Designing a minibinder against an Eggerthellaceae HTH dtxR-type domain-containing protein

The target is an HTH dtxR-type domain-containing protein from Eggerthellaceae, or possibly one domain of it.

Target sequence: MTLSESREDYLENLLILETRSGGFVRQVDMASRMGFSKASISKAMSSLSAEGYVEFRPRGLVRLSNGGRKIAERVYDRHCFFFKVLTNLGIPTEIAQRDACRMEHAMSEESYQALKKELSSKMDVQ

Starting binder sequence: MSDDDIIGLLALALLVAFAKGKSKEEIRRIARRQRREARRKIKSPEDYRDFLRLHDAIMRWILN

Predicted complex (target, then binder):
Amino acid sequence: MTLSESREDYLENLLILETRSGGFVRQVDMASRMGFSKASISKAMSSLSAEGYVEFRPRGLVRLSNGGRKIAERVYDRHCFFFKVLTNLGIPTEIAQRDACRMEHAMSEESYQALKKELSSKMDVQ
Amino acid sequence: MSDDDIIGLLALALLVAFAKGKSKEEIRRIARRQRREARRKIKSPEDYRDFLRLHDAIMRWILN
């Protein structure tokens, strides 16, 4: 996983957990979800906070900033799009989730939007 | 580059070639090169099987 992929993964997973909790997320829940140590999560959250993508609250709570949310939503959109493409090809759900994760990090947002437009016109995906 | 990165990039390159309207013959040539590259670069046998499954699914759809 590249440094860029790791950052995007953290933001995407934070978005997912925020949606479930309706608010702030405990770093221990991030660690559990991602299968990383609490120390690795803490280091990543601190780095992302310094970049302005994550906000801290007391007792280890975190959430996405507005800027972090924008990035997380873009990454999540890529995941969902590639997941739909792969299931349209007949790939079983669990496998499609894994393969979508492999594909979602591999290109710029600009390239992704261009591909999405062309592929949507050739496939029944949106 | 990790195995996951290689799998993702090769799958996307194939979809891009299709989206750009390359002929089926050109796409077959690209796919052959990709399989050789994957065989050389993917370290895990399990990941290589994942690559082949994904690649075959995409090619089946493109050539259909």

All structures and outcomes here are computed predictions, so experiments could tell a different story about binding.

1. What do the edits G8I and I58V do to the starting binder, whose Gly8 grazes target Arg102 and Met103 and whose Ile58 just reaches target Leu89? They give a predicted loss, so the start remains the working design. Ile8 presses against target Asp99, Arg102 and Met103, but binder Ile7 loses its packing on target Arg102, and binder Leu9 and Leu12 lose theirs on target Ala106. The added bulk may push the binder's first helix away, although I58V could contribute.

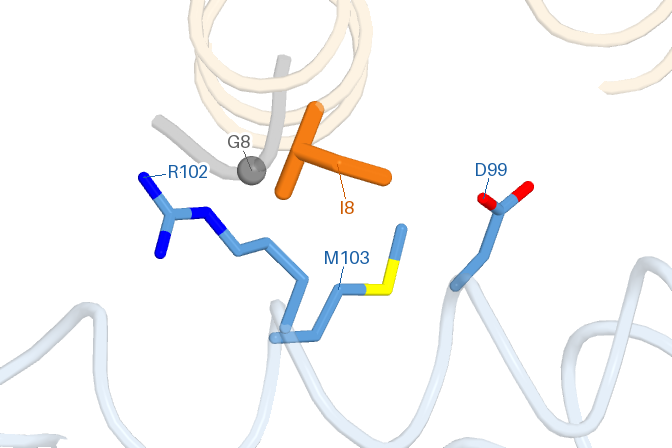
G8I is shown with target Asp99, Arg102 and Met103, with the old side chain gray, the new one orange and target residues blue. Only one of the repeated predictions is pictured each time, with dashes for its possible hydrogen bonds; the text follows the consensus of the predictions, so the two can differ.

2. Binder Leu15 rests on target Leu119, and binder Ile58 skims target Leu89, so how does a mutant with L15F and I58M fare? It shows a predicted loss and is dropped. Phe15 reaches target Val85, Met103 and Leu115 as well as Leu119, while Met58 makes the same faint contact as before. Touching more residues need not mean fitting better, and the ring may crowd this hydrophobic patch.

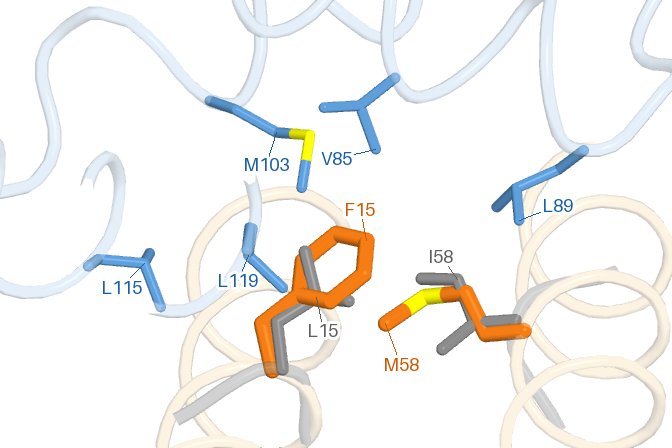
L15F and I58M appear with target Val85, Leu89, Met103, Leu115 and Leu119.

3. What follows from R39A, which shortens an arginine in the binder's second helix that has no lasting contact with the target? The prediction is essentially unchanged, and the working design keeps Arg39. Ala39 has no steady partner either, which probably explains why removing the charge matters so little.

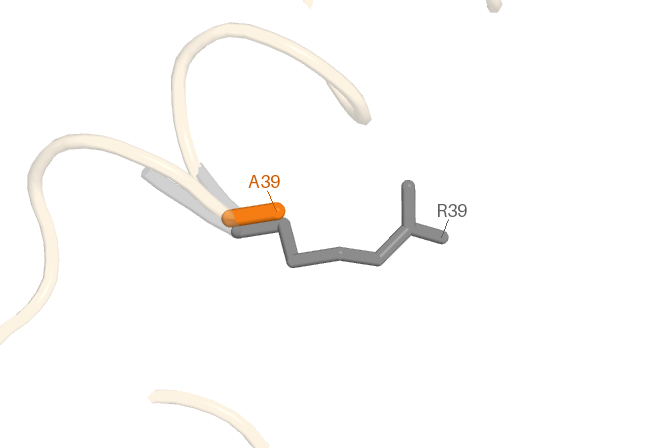
R39A is shown with no target residue near enough to draw.

4. How does A11V combine with L15F, given that binder Ala11 lies against target Met103 and binder Leu15 against target Leu119? The result is a predicted loss, and neither edit is kept. Val11 still meets target Met103, and Phe15 contacts target Val85, Met103 and Leu119. Binder Arg53 gains a salt bridge to target Asp99 but nears the like-charged target Arg102, while binder Leu12 slips off target Ala106. Two losses with Phe15 cast suspicion on its bulk, though neither isolates it.

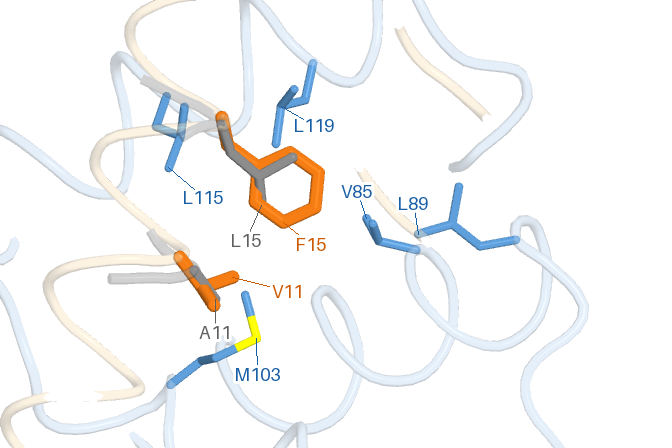
L15F and A11V appear with target Val85, Leu89, Met103, Leu115 and Leu119.

5. What comes of L9K, F18Y and W61F, where the binder's Leu9 contacts target Ala106, its Phe18 target Lys122, and its Trp61 target Leu89 and Met123? A predicted gain makes this mutant the working design. Lys9 only brushes target Ala106, Tyr18 meets target Leu119 as well as Lys122, and Phe61 keeps both of tryptophan's partners. The wider packing of Tyr18 may help, but the credit cannot be divided among the edits.

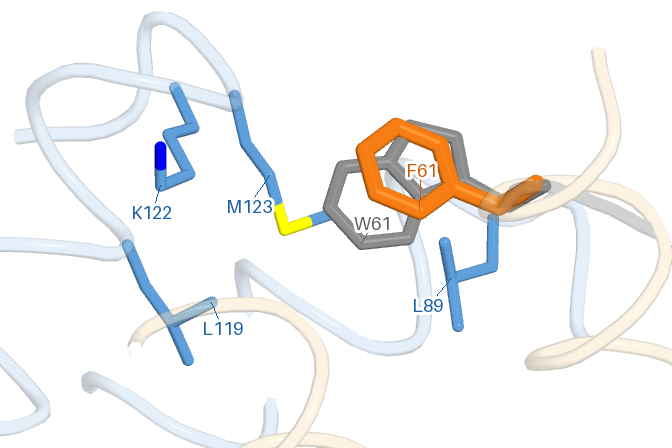
W61F is shown beside target Leu89, Leu119, Lys122 and Met123.

6. With binder Asp4 salt-bridged to target Arg102, and binder Leu54 and Ala57 against target Asp99 and Ile91 respectively, what do D4R, L54K and A57W bring? They bring a large predicted loss and are discarded. The binder cannot be placed reliably, so its new contacts are unknown. Repulsion between binder Arg4 and target Arg102 is plausible, as is crowding by a tryptophan in an alanine's space.

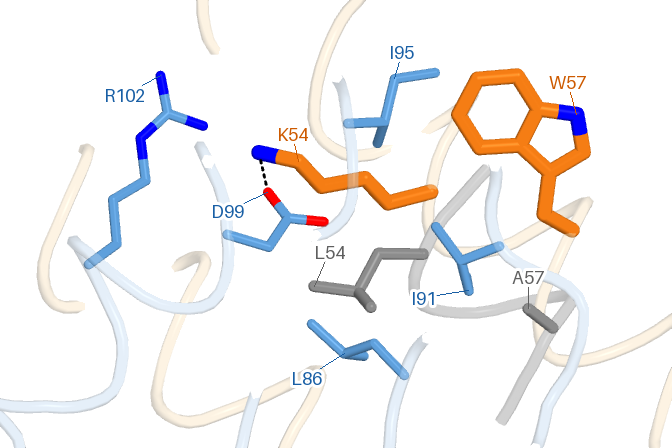
L54K and A57W appear with target Leu86, Ile91, Ile95, Asp99 and Arg102.

7. What happens when L12N alone puts a polar amide in place of binder Leu12, which nestles against target Phe82, Met103, Ala106 and Met107? This is a predicted gain, and Asn12 joins the working design. It gives up packing on target Phe82 and Ala106, stays against both methionines, and forms a hydrogen bond to the backbone of target Met103. That bond probably outweighs the lost packing, since even a greasy surface can offer a polar partner through its backbone.

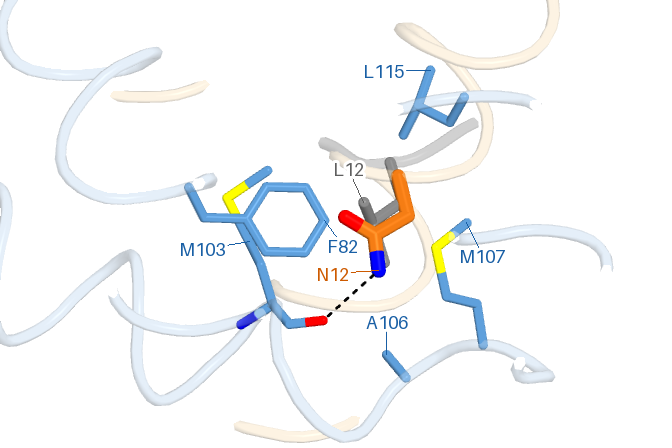
L12N is shown among target Phe82, Met103, Ala106, Met107 and Leu115.

8. Binder Asp5 sits near the like-charged target Glu5, and binder Asn12 bonds to the backbone of target Met103, so what is the effect of D5P with N12W? The predicted loss is large, and the working design stands. No dependable bound arrangement emerges. Tryptophan is probably too big to stand in for asparagine, and proline, which lacks a backbone NH, may disturb the first helix.

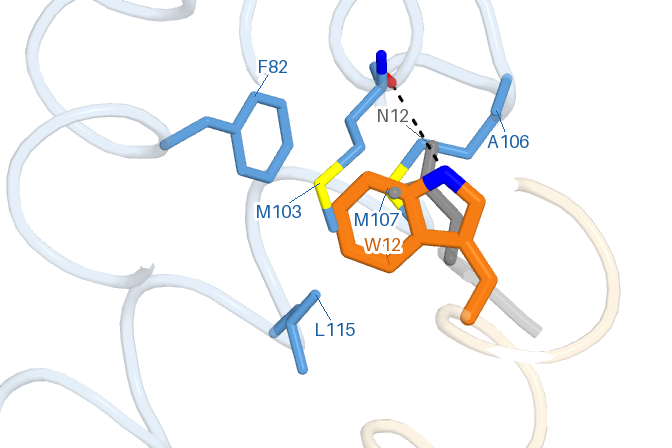
N12W is drawn with target Phe82, Met103, Ala106, Met107 and Leu115.

9. How does the binder respond to D4W and A19K, which replace its Asp4, paired with target Arg102, and its Ala19, lying against target Glu118? It suffers a large predicted loss, and both edits are left behind. Its position on the target becomes uncertain. Tryptophan cannot make the salt bridge, which may matter more than any attraction between the new lysine and target Glu118.

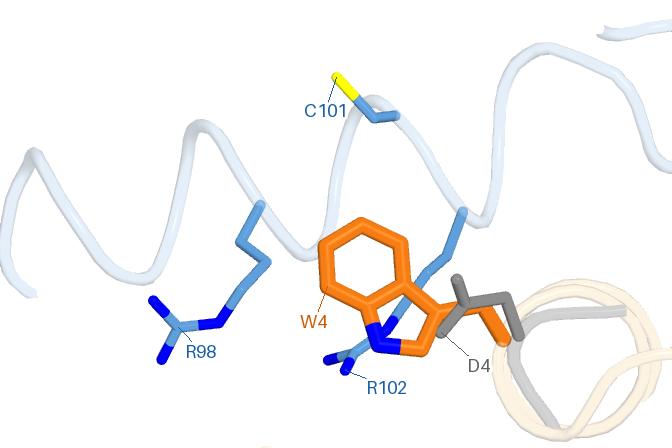
D4W, laid onto the earlier design's pose, appears with target Arg98, Cys101 and Arg102.

10. What do L15N and V16W do, when binder Leu15 leans on target Leu115 and Leu119 and binder Val16 just reaches target Met107 and Leu115? A large predicted loss rules this mutant out. Asn15 retains only target Leu119, while Trp16 lies against target Ala114 and Leu115. Unlike binder Asn12, the new asparagine finds no hydrogen bond, so it may sacrifice hydrophobic packing for nothing. The tryptophan could also be at fault.

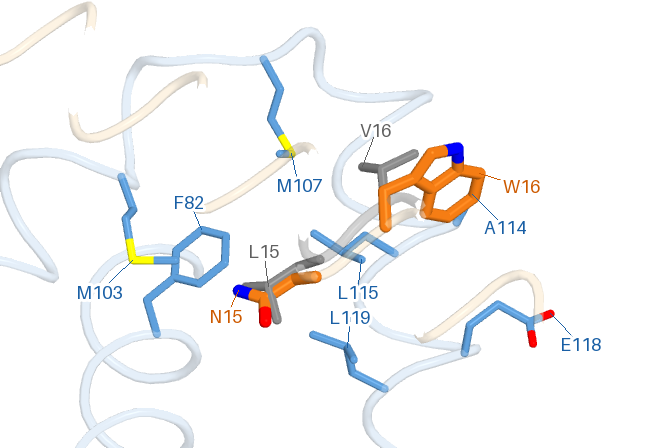
L15N and V16W appear with target residues including Met107, Ala114, Leu115 and Leu119.

11. Where do D5Q and V16L lead, with binder Asp5 close to target Glu5 and binder Val16 grazing target Met107 and Leu115? They lead to a predicted gain, and both enter the working design. Gln5 lies against target Glu5 and hydrogen bonds to it, while Leu16 only skims target Met107, Ser111 and Leu115. Exchanging charge repulsion for a hydrogen bond is the likelier cause, though the edits are not tested separately.

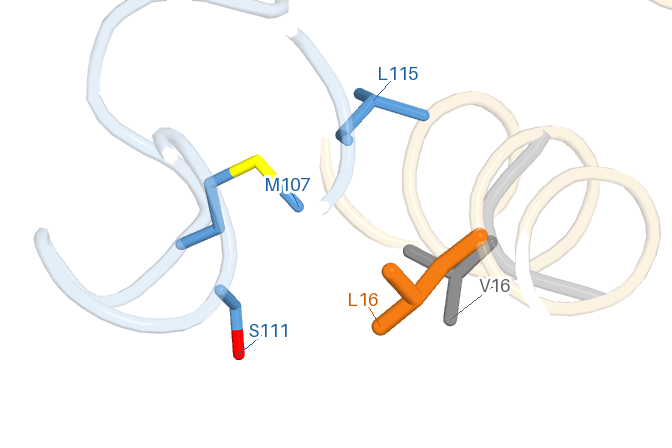
V16L is shown near target Met107, Ser111 and Leu115.

12. What if K9L and N12L restore the original leucines in place of binder Lys9, which brushes target Ala106, and binder Asn12, which bonds to target Met103? The outcome is a predicted loss, so Lys9 and Asn12 stay. Leu9 regains target Ala106, Leu12 covers target Phe82, Met103, Ala106 and Met107, and binder Ile58 settles against target Leu89. The backbone hydrogen bond is gone, however, supporting the inference that it is worth more than this packing.

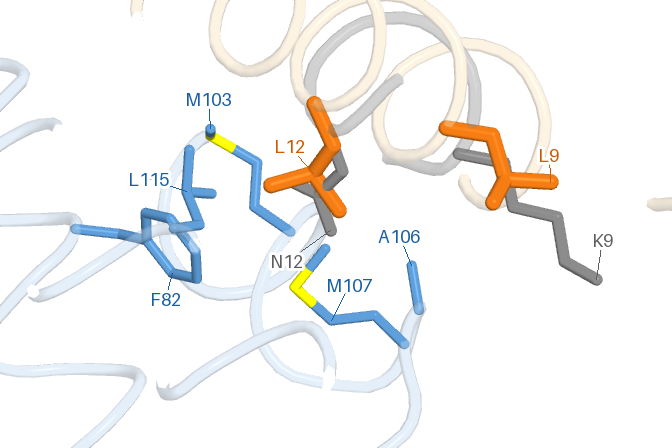
N12L and K9L appear with target Phe82, Met103, Ala106, Met107 and Leu115.

13. How do N12F, L54H and A57G fare, given that the binder's Asn12 contacts target Met103 and Met107, its Leu54 target Asp99, and its Ala57 target Ile91? They produce a large predicted loss and are not kept. Phe12 meets target Met107, Ser111 and Leu115 without the backbone bond. His54 touches target Ile95 and hydrogen bonds to target Asp99 and Arg102, but Gly57 hardly reaches target Ile91, and binder Gln5 loses its hydrogen bond. The new bonds apparently cannot repay these costs, and glycine may also loosen the third helix.

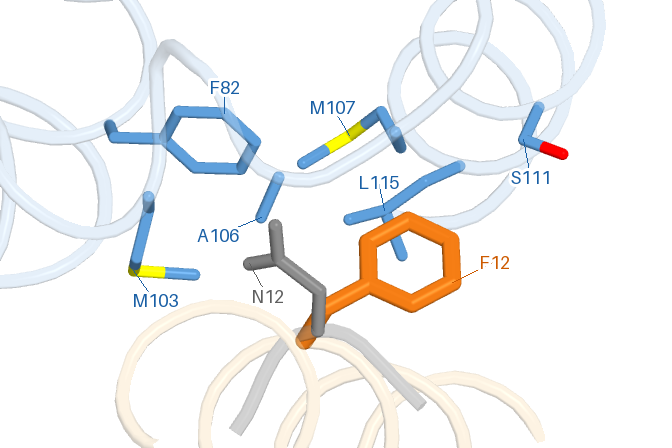
N12F is shown with target Phe82, Met103, Ala106, Met107, Ser111 and Leu115.

14. What do G8I and I58V do in the present working design, whose Gly8 skims target Arg102, Met103 and Ala106 and whose Ile58 grazes target Leu89? This time the predicted loss is large, and the pair is again dropped. With no reliable placement, there are no contacts to explain it, but isoleucine may block the close approach that glycine allows.

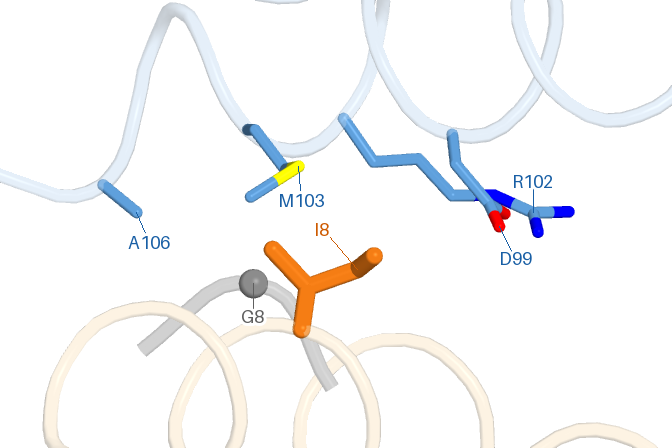
G8I is drawn beside target Asp99, Arg102, Met103 and Ala106.

15. Binder Asp4 forms a salt bridge with target Arg102, and binder Leu16 lightly contacts target Met107, Ser111 and Leu115, so what results from D4S and L16Q? A predicted loss leaves the working design as it is. Gln16 rests on target Met107 and hydrogen bonds to target Ser111, but Ser4 scarcely reaches target Arg102. The missing salt bridge probably costs more than the new bond returns.

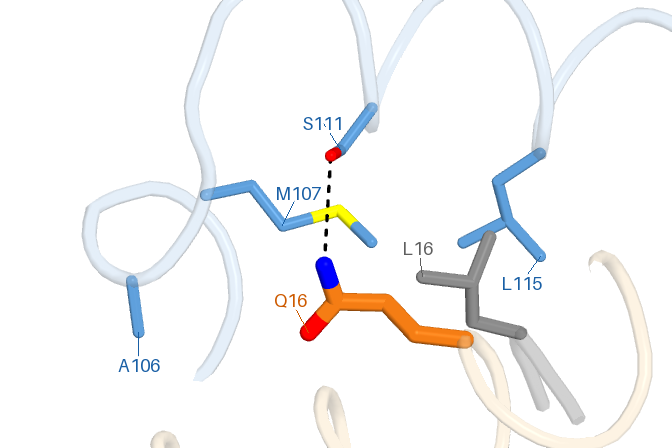
L16Q is shown with target Ala106, Met107, Ser111 and Leu115.

16. What is the effect of G8W, Y18R and I58L, where the binder's Gly8 skims target Arg102, Met103 and Ala106, its Tyr18 lies on target Leu119 and Lys122, and its Ile58 brushes target Leu89? The mutant shows a large predicted loss and is set aside. No trustworthy complex is found. Tryptophan may not fit at position 8, and Arg18 may repel target Lys122.

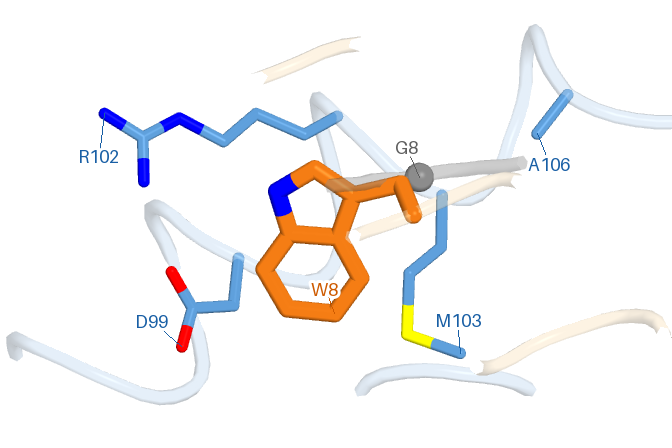
G8W appears beside target Asp99, Arg102, Met103 and Ala106.

17. What does L54Y do by itself, replacing the binder leucine that sits against target Asp99? It causes a large predicted loss, so Leu54 stays. Tyr54 makes only faint contact with target Asp99. Binder Asp50 gains a salt bridge to target Arg98, but binder Leu15 comes off target Leu119. A change as distant as the first helix suggests that the ring fits poorly and shifts the whole binder.

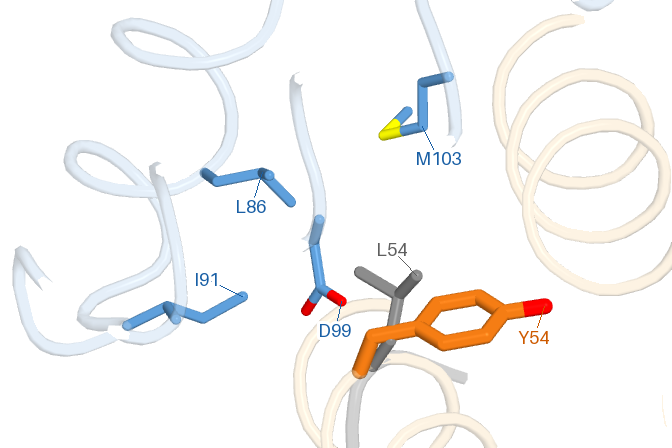
L54Y is shown with target Leu86, Ile91, Asp99 and Met103.

18. How do I7L, G8S and K9E turn out, when the binder's Ile7 leans on target Arg102, its Gly8 skims target Arg102, Met103 and Ala106, and its Lys9 grazes that same alanine? They end in a large predicted loss and are discarded. Leu7 and Glu9 keep the old contacts, and Ser8 touches target Met103 and bonds to the backbone of target Arg102. Yet binder Gln5 loses its hydrogen bond, and binder Ala11 and Leu15 lose packing on target Met103 and Leu119 respectively. Even serine may displace the helix, though the other edits could share the blame.

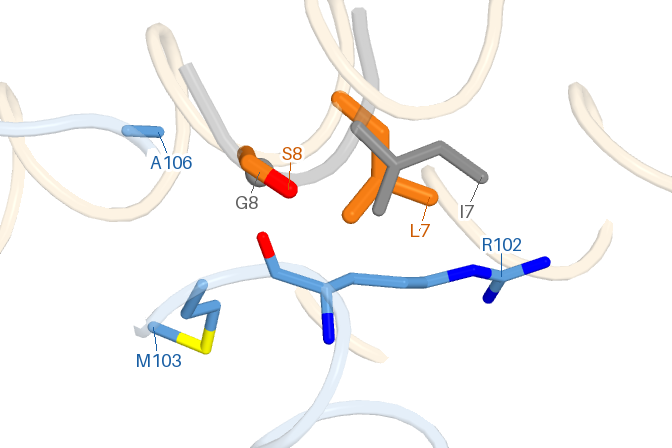
G8S and I7L appear with target Arg102, Met103 and Ala106.

19. What comes of G8Y, L16Q and R53Y, given light contacts from binder Gly8 around target Met103 and binder Leu16 around target Ser111, while binder Arg53 touches target Ile95 and pairs with target Asp99 near target Arg98 and Arg102? The predicted loss is large, and the working design is retained. Tyr8 hydrogen bonds to target Asp99 and Arg102, Gln16 meets target Leu115, and Tyr53 keeps target Ile95 without the salt bridge. Binder Asp4 and Ile7 stop packing against target Arg102, and binder Gln5 loses its bond, again suggesting that bulk at position 8 unseats its neighbors.

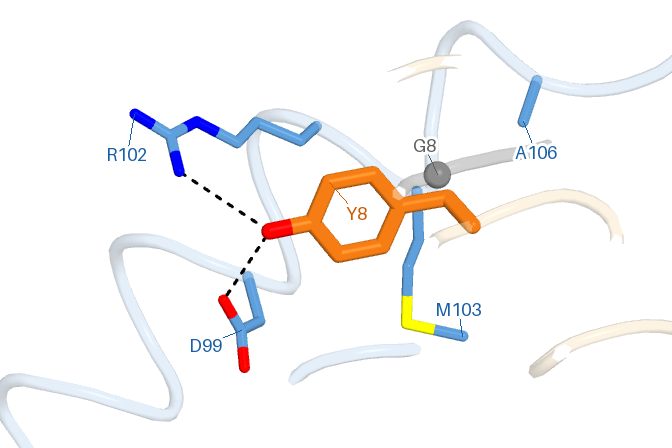
G8Y is drawn with target Asp99, Arg102, Met103 and Ala106.

The best design overall is mutant 11, which carries D5Q, L9K, L12N, V16L, F18Y and W61F. It represents a large predicted gain over the start, and its interface is modelled with confidence.

Final binder sequence: MSDDQIIGKLANALLLAYAKGKSKEEIRRIARRQRREARRKIKSPEDYRDFLRLHDAIMRFILN

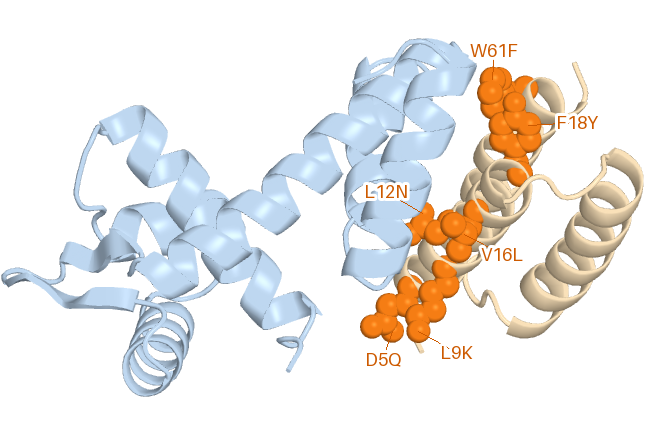
The whole final complex shows the target in pale blue, the binder in pale orange and side chains that differ from the start as orange spheres.

The predictions favor a binder that meets this target with its first and third helices. Binder Asp4, Asp47 and Asp50 surround target Arg102 with negative charge, with binder Ile7 packed alongside, and binder Arg53 pairs with target Asp99. Neutral amides are favored at binder position 5, for bonding to target Glu5, and at position 12, for reaching the backbone of target Met103. Only L12N shows its benefit in isolation.

The rest is mostly closely fitted packing. The favored binder has leucine at 15 against target Leu115 and Leu119, leucine at 54 against target Asp99, and small alanines at 11, 19 and 57. Its aromatic Tyr18 covers target Leu119 and Lys122, and its Phe61 covers target Leu89 and Met123.

The predictions argue directly against tyrosine at binder position 54. Through combined edits, they also argue against replacing Gly8, removing the acid at 4, putting an aromatic ring at 12, or using phenylalanine or asparagine at 15. Extra contacts tend to bring no predicted benefit when they displace those already in place.